The target is a DUF4440 domain-containing protein from Mammaliicoccus.

Target sequence: MTFIKQQFYELEISHLNANNREDKDIILNLLDENFKEIGKSGKIIKKSDIENNSLHTFEYKISEFVTEKIQKGIVLVTYKLFNETDNVTTNRSTLWIRKNSEWKMRFHQGTII

Starting nanobody, numbered sequentially along the chain: EVQLLESGGGEVQPGGSLRLSCAASGFLIILNIMSWYRQAPGKQREWVSEIGLFGRTYYAESVKGRFTISRDNAKNTLYLQMSSLRAEDTAVYYCAKVLADDDDDPEVHWGQGTLVTVKP

This is the structural model for those sequences.
């Protein structure tokens, strides 16, 4: 796995990590202030929704992981996620932006397949 | 502002041990890929070790089994435990925060370095 794939793979896993999702300070540090997510139900989730609510944890497997530099400081990540807890598979997309020498999650979407 | 401050260097006999520290500020080390590099006199800077976001560790072949990278997330500090030191380990050691959007243009934030001298 190239450095770029490894970097973004670990960032995506940090977002999904059960310990981080239970202790939200790490998740909130990963998210851009203008973060938006479209969940697999179609519901829009903003950073403030995460600040005020519990995050679900689950077991998963990732495959078909791809990174694409859109431009300097903007990277699109796509992957397939199998949720082992509910047996649902989704395609995921994440837009990462670089701010103050850190990668921040700007947008995330999961779509059931 | 990203800041990295190394410490713990010094002189040591062959076969000895040292522990280097790198205090980080301006970012969370748990959300970043952190590395150690070293530069011997007259040589190019070379990669030594890396710790990923989940604590998976990687080592250059020349240091495997002798060096251990670790971190303390509460103190936001990266460590390099060096043992079985040899003359060829003499170098200035640098803590590094590395990020990139492609493999051709990495952004690297370096500390000031800490000198390790292994006596002949």

All structures and binding changes here are computational predictions, not experimental observations.

The first step changed binder Asp102 to Thr in CDR3, and the variant ranked lower than the start. Asp102 had rested against target Lys69 and formed a salt bridge with it. The variant could not be placed reliably on the target, but neutral threonine cannot make that charge pair, which is a plausible cause.

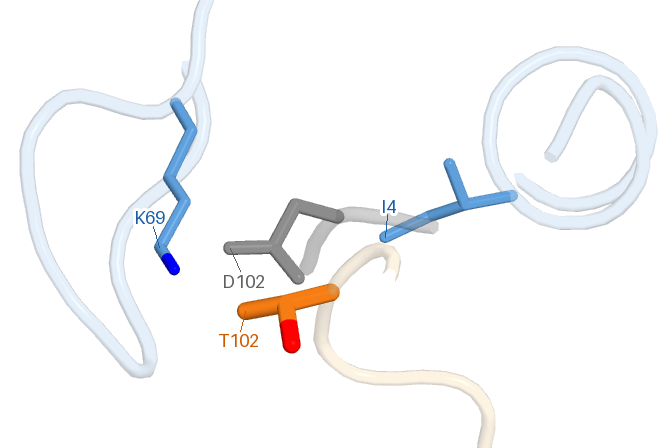
Binder Asp102 to Thr near target Ile4 and Lys69, with the old side chain gray, the new one orange and target residues blue. Throughout, dashed lines are the polar contacts of just the one model drawn; the text follows the consensus of the predictions, so the two can differ.

Binder Gly26 to Ala in CDR1, together with Asp102 to Gly, was computed to be unfavorable. Gly26 had only grazed target Glu102, while glycine at 102 again removed the charge facing target Lys69. No dependable binding mode emerged. The result fitted a useful role for the salt bridge, although Ala26 may have contributed.

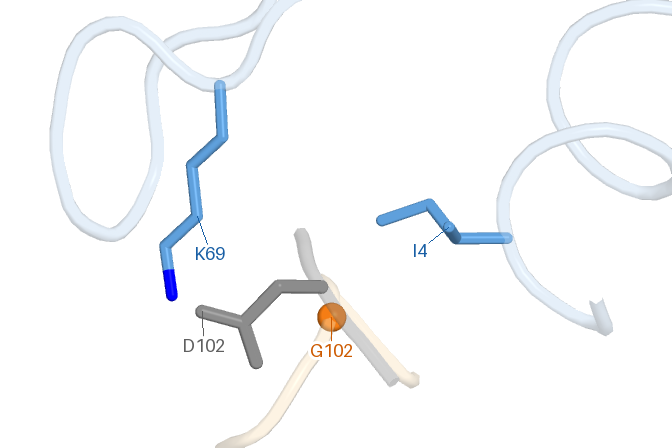
Binder Asp102 to Gly, with target Ile4 and Lys69.

With binder Leu31 to Asp in CDR1 and Asp103 to Phe in CDR3, the design was predicted to bind far worse. Leu31 had lain against target Ile26, Asn29 and Leu30, a largely hydrophobic helical patch where a carboxylate would be costly to bury. Asp103 had hydrogen-bonded to the backbone of target Ile4, which a phenyl ring cannot do. The new pose was uncertain, and either change could have been responsible.

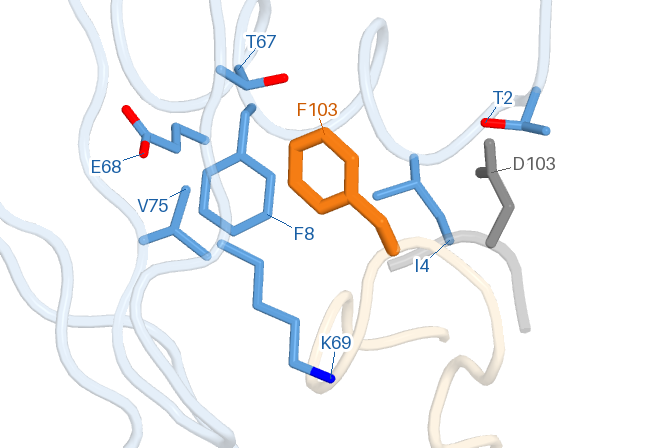
Binder Asp103 to Phe, with target residues including Thr2, Ile4, Phe8 and Lys69.

The next step paired binder Asp101 to Ser with Asp103 to Glu, and it ranked lower. Asp101, in CDR3, had formed a salt bridge with target Arg98, hydrogen-bonded to the backbone of target Gly73 and touched target Lys69 and Trp103. Serine gave up the charge, and the longer glutamate may have disturbed the bond to target Ile4. Without a trustworthy pose, both explanations remained guesses.

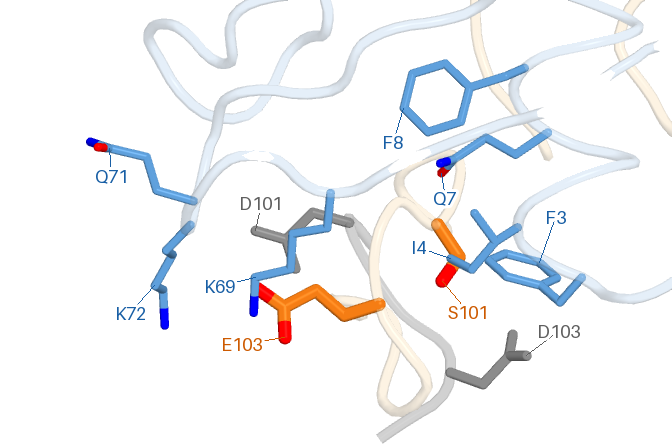
Binder Asp101 to Ser and Asp103 to Glu laid onto the earlier design's pose, with target residues including Phe3, Ile4, Lys69 and Lys72.

Binder Phe27 to Tyr in CDR1 plus Glu107 to Trp in CDR3 was computed to be strongly unfavorable. Phe27 had contacted target Glu102, and Glu107 had made a salt bridge to target Arg98 and a hydrogen bond to target Ser101. Replacing that acid with a bulky indole seemed the more disruptive change, but the complex was poorly defined and neither substitution was tested alone.

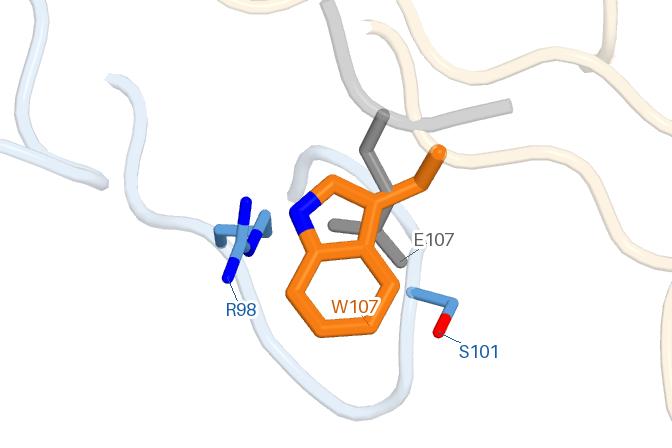
Binder Glu107 to Trp, with target Arg98 and Ser101.

Combining binder Lys97 to Glu with Asp101 to Ser, both in CDR3, gave a design that ranked far lower. Lys97 had hydrogen-bonded to the backbone of target Ser101, and glutamate cannot stand in for lysine as a donor. The charge that Asp101 had offered target Arg98 was also gone. The prediction did not settle on a pose.

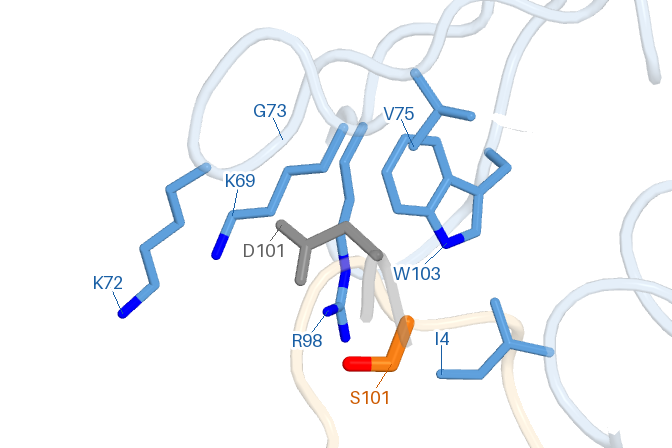
Binder Asp101 to Ser, with target residues including Lys69, Gly73, Arg98 and Trp103.

Binder Gly52 to Glu in CDR2 left predicted binding essentially unchanged. Glycine had hardly reached target Glu10, and the new glutamate put a like charge close to it. Elsewhere, binder Asp102 gained contact with target Ile4 and binder Glu107 with target Ser101, while binder Phe27 and Asp101 lost contacts. These shifts may have offset one another. The start remained the running best.

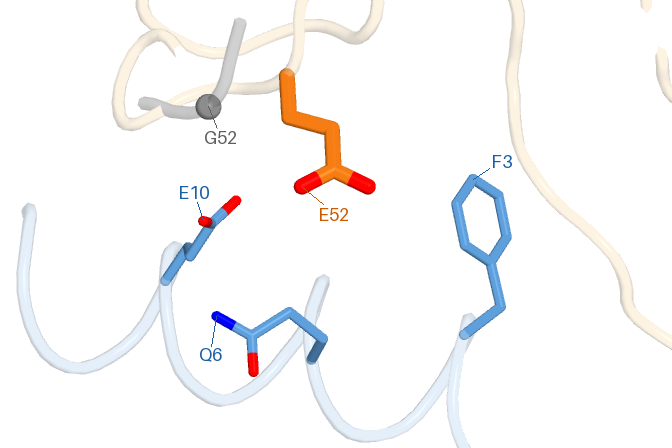
Binder Gly52 to Glu, with target Phe3, Gln6 and Glu10.

On its own, binder Asp101 to Ser was predicted to bind worse. There was no reliable structure to inspect, but a small, neutral serine presumably lost the salt bridge to target Arg98 and offered little packing in return. The drop was smaller than when Lys97 to Glu accompanied it, which suggested that the charge reversal had carried its own cost.

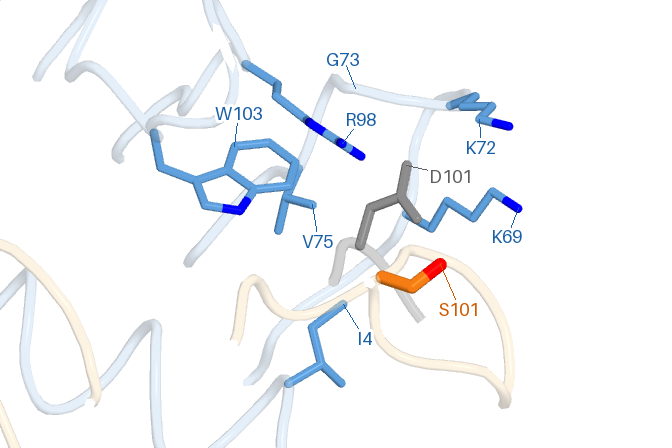
Binder Asp101 to Ser, with target residues including Lys72, Gly73, Arg98 and Trp103.

Changing binder Leu99 to Gln in CDR3 was computed to be unfavorable. The leucine had nestled among target Arg98, Ser101, Glu102 and Trp103. Glutamine is similar in size but polar, so the site probably preferred a hydrocarbon against the tryptophan and its neighbors. The variant's own contacts could not be assigned with confidence.

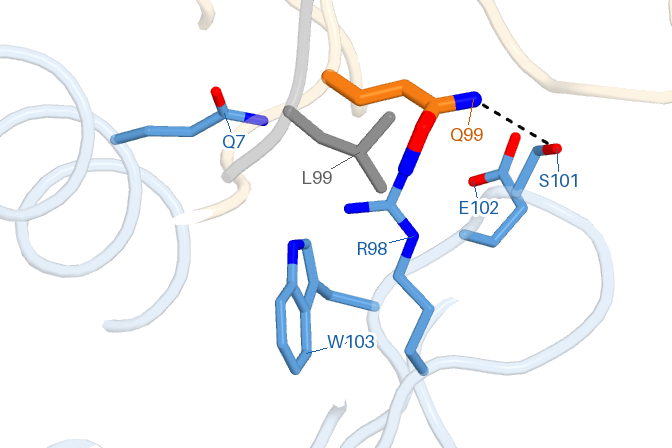
Binder Leu99 to Gln, with target Gln7, Arg98, Ser101, Glu102 and Trp103.

Binder Leu53 to Lys in CDR2 ranked far lower. Leu53 had packed against Glu10 and Leu11 on a target helix, with its backbone hydrogen-bonded to Glu10. A lysine might look like a good partner for that glutamate, but no convincing pose was found. The likely cost was putting a charge where nonpolar surface had covered target Leu11.

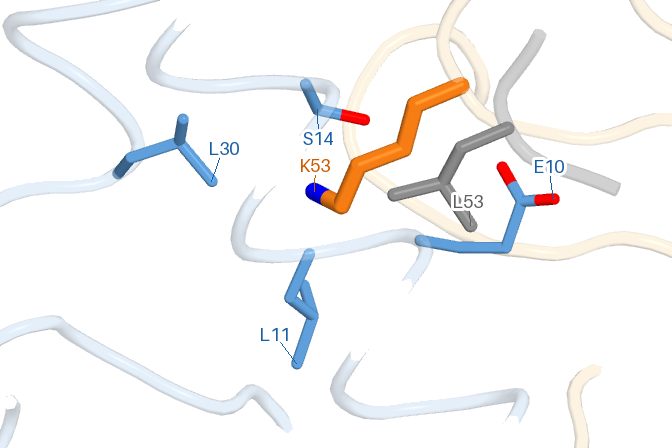
Binder Leu53 to Lys, with target Glu10, Leu11, Ser14 and Leu30.

With binder Asp101 to Leu, the modelled interface improved. Leucine gave up the salt bridge to target Arg98 and the hydrogen bond to target Gly73, and instead packed against target Arg98 and Trp103. New hydrogen bonds ran from binder Asn32 to target Glu102 and from the backbone of binder Ala100 to target Trp103. Binder Leu28 also reached target Ile26, although binder Phe27 loosened from target Glu102. Taken with the serine result, this suggested that the charge was dispensable if enough hydrophobic surface replaced it. The variant became the running best.

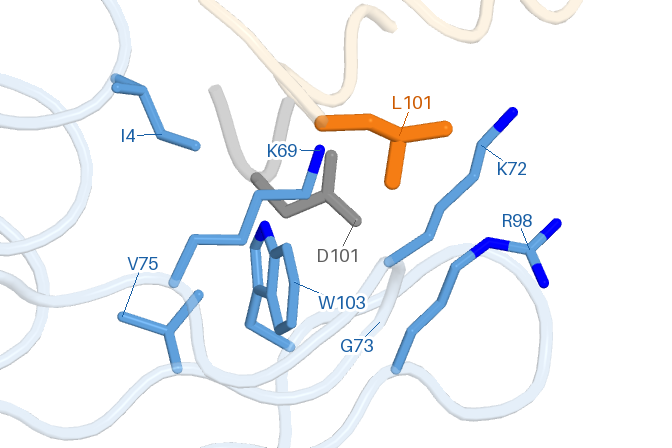
Binder Asp101 to Leu, with target residues including Lys69, Gly73, Arg98 and Trp103.

On that background, binder His109 to Asp in CDR3 made the modelled interface deteriorate sharply. Histidine had hydrogen-bonded to target Ser101, which the shorter aspartate scarcely reached. Binder Ala100 also lost contact with target Ile4, and binder Asp103 lost a hydrogen bond to target Thr2. His109 may therefore have helped position the rest of the loop, and it was retained.

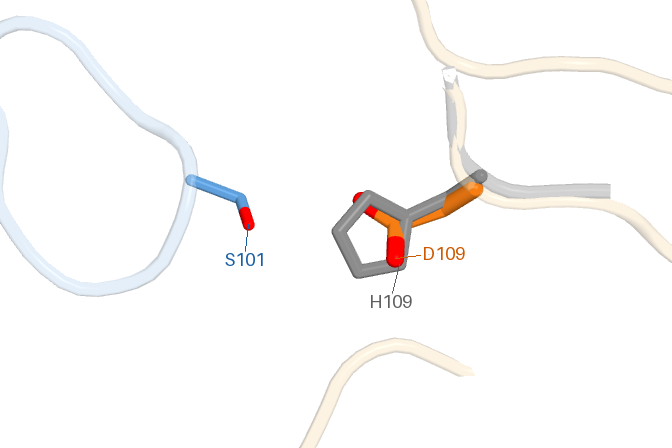
Binder His109 to Asp, with target Ser101.

Binder Ala100 to Ile in CDR3 was predicted to bind better. Alanine had touched target Phe3 and Ile4. Isoleucine extended that packing to target Gln7 while preserving the backbone hydrogen bonds to target Gln7 and Trp103. Fuller coverage of the helix apparently outweighed the loss of binder Ile33's contact with target Phe3 and of binder Asp103's hydrogen bond to target Thr2. Ile100 joined Leu101 in the running best.

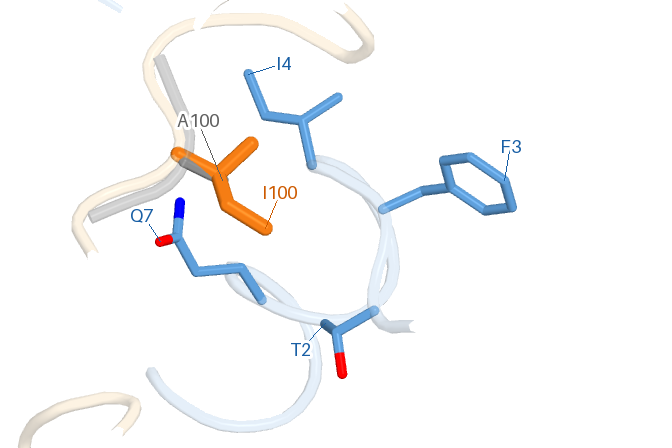
Binder Ala100 to Ile, with target Thr2, Phe3, Ile4 and Gln7.

Binder Leu31 to Ile ranked about level with the running best. Isoleucine still met target Asn29 and Leu30 but no longer Ile26, and binder Phe54 lost contact with target Ser14. The patch seemed to tolerate a differently branched hydrophobic side chain, but the substitution was not carried forward.

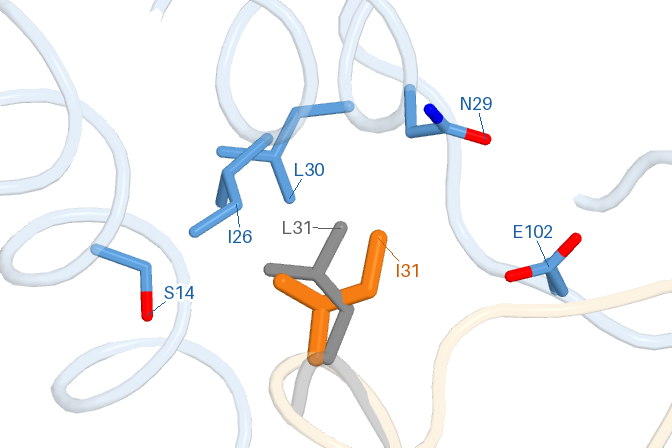
Binder Leu31 to Ile, with target residues including Ile26, Asn29 and Leu30.

A step combining binder Phe27 to Asn with Leu101 to Thr was computed to be highly unfavorable. Phe27 was by then only brushing target Glu102, whereas Leu101 lay against target Arg98 and Trp103. A smaller, more polar threonine would plausibly cover them less well. However, the variant's placement was uncertain, and an effect of Asn27 on CDR1 could not be excluded.

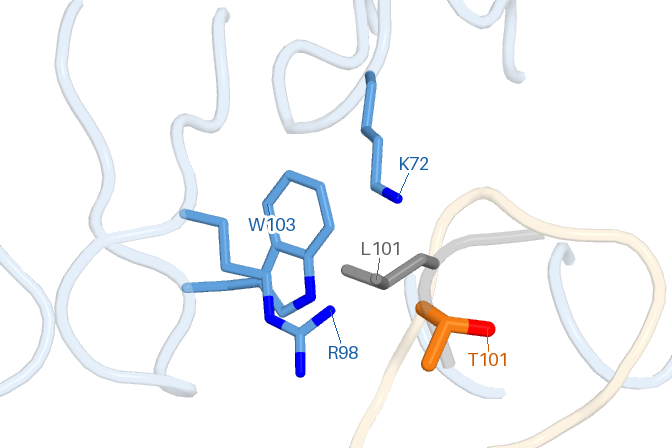
Binder Leu101 to Thr, with target Lys72, Arg98 and Trp103.

Binder Leu53 to Ile together with Phe54 to Gly, both in CDR2, ranked higher. Ile53 kept the backbone hydrogen bond to target Glu10 and the packing against target Glu10 and Leu11. Phe54 had contacted target Ile13 and Ser14, whereas glycine only skimmed Glu10, so the contacts did not explain the gain. Glycine might have eased the loop's conformation, but neither substitution could be credited separately. Both entered the running best.

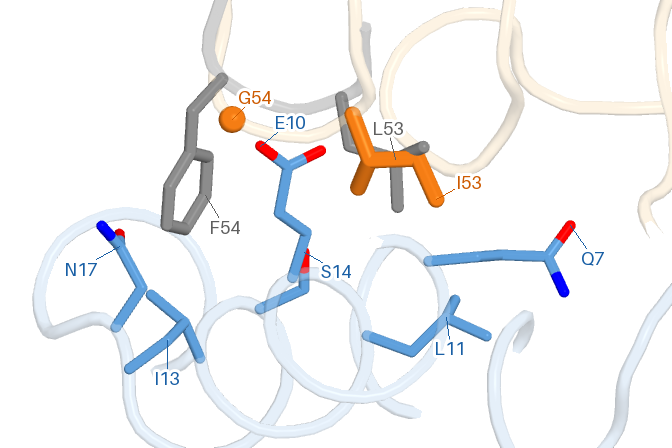
Binder Leu53 to Ile and Phe54 to Gly, with target residues including Glu10, Leu11, Ile13 and Ser14.

Binder Leu28 to Phe in CDR1 was computed to be roughly neutral. The ring kept leucine's contacts with target Ile26 and Asn29 and added target Asp25, while the backbone of binder Gly54 gained a hydrogen bond to target Glu10. The extra contacts brought no clear predicted benefit, and Leu28 stayed.

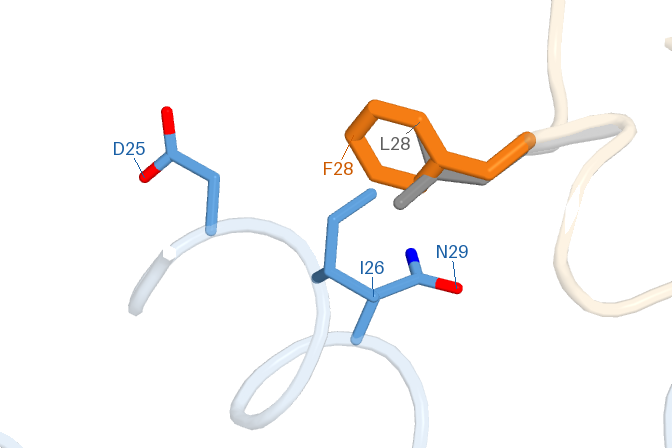
Binder Leu28 to Phe, with target Asp25, Ile26 and Asn29.

With binder Ile53 to His and Leu99 to Thr, the modelled interface deteriorated greatly. Histidine retained isoleucine's contacts, adding packing against target Gln7 and a hydrogen bond to target Glu10. Threonine hydrogen-bonded to the backbone of target Ser101 but lost leucine's packing against target Arg98, Ser101, Glu102 and Trp103. Among other shifts, binder Leu101 came off target Trp103 and binder Asp102 moved onto it. Lost hydrophobic packing in CDR3 seemed the likelier cause, in line with Leu99 to Gln, although His53 may have shared the blame.

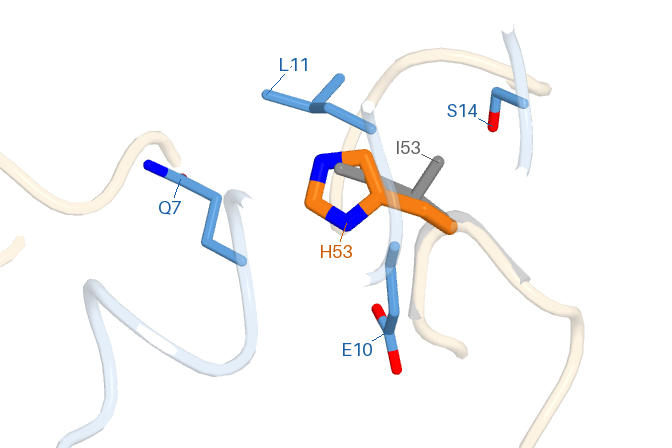
Binder Ile53 to His, with target Gln7, Glu10, Leu11 and Ser14.

The best design overall carried Leu53 to Ile, Phe54 to Gly, Ala100 to Ile and Asp101 to Leu. It was predicted to bind far better than the start, and its interface was modelled with confidence.

Final sequence: EVQLLESGGGEVQPGGSLRLSCAASGFLIILNIMSWYRQAPGKQREWVSEIGIGGRTYYAESVKGRFTISRDNAKNTLYLQMSSLRAEDTAVYYCAKVLILDDDDPEVHWGQGTLVTVKP

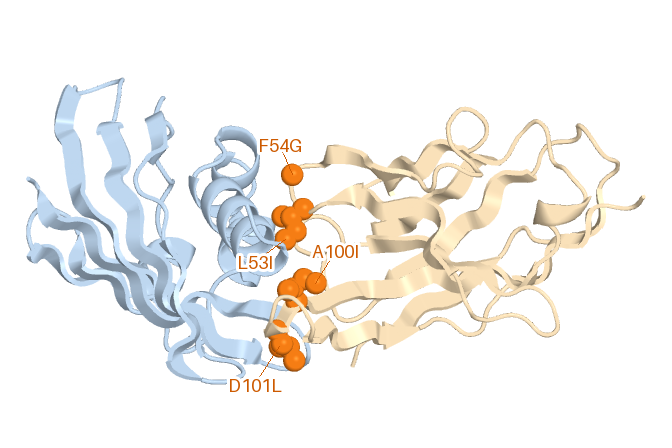
The whole final complex, with the target pale blue, the binder pale orange and side chains that differ from the start as orange spheres.

For this target, the predictions favored a hydrophobic CDR3 center: binder Leu99 and Leu101 against target Arg98 and Trp103, and binder Ile100 against target Phe3, Ile4 and Gln7. Around it, they favored keeping polar partners, with binder Asp102 paired with target Lys69, binder Glu107 with target Arg98, and binder Lys97 and His109 hydrogen-bonded to target Ser101. Aliphatic side chains suited binder position 53, over target Leu11, and position 31, near target Leu30. Position 54 needed no aromatic ring, at least alongside Ile53, and extra bulk at 28 added nothing.

The clearest things to avoid in the binder were glutamine at 99, serine at 101, lysine at 53, aspartate at 109 and loss of the acid at 102. Acids at 31 or 97, threonine at 99 or 101, and large aromatics at 103 or 107 also appeared in designs predicted to bind far worse, though only in combination with other substitutions.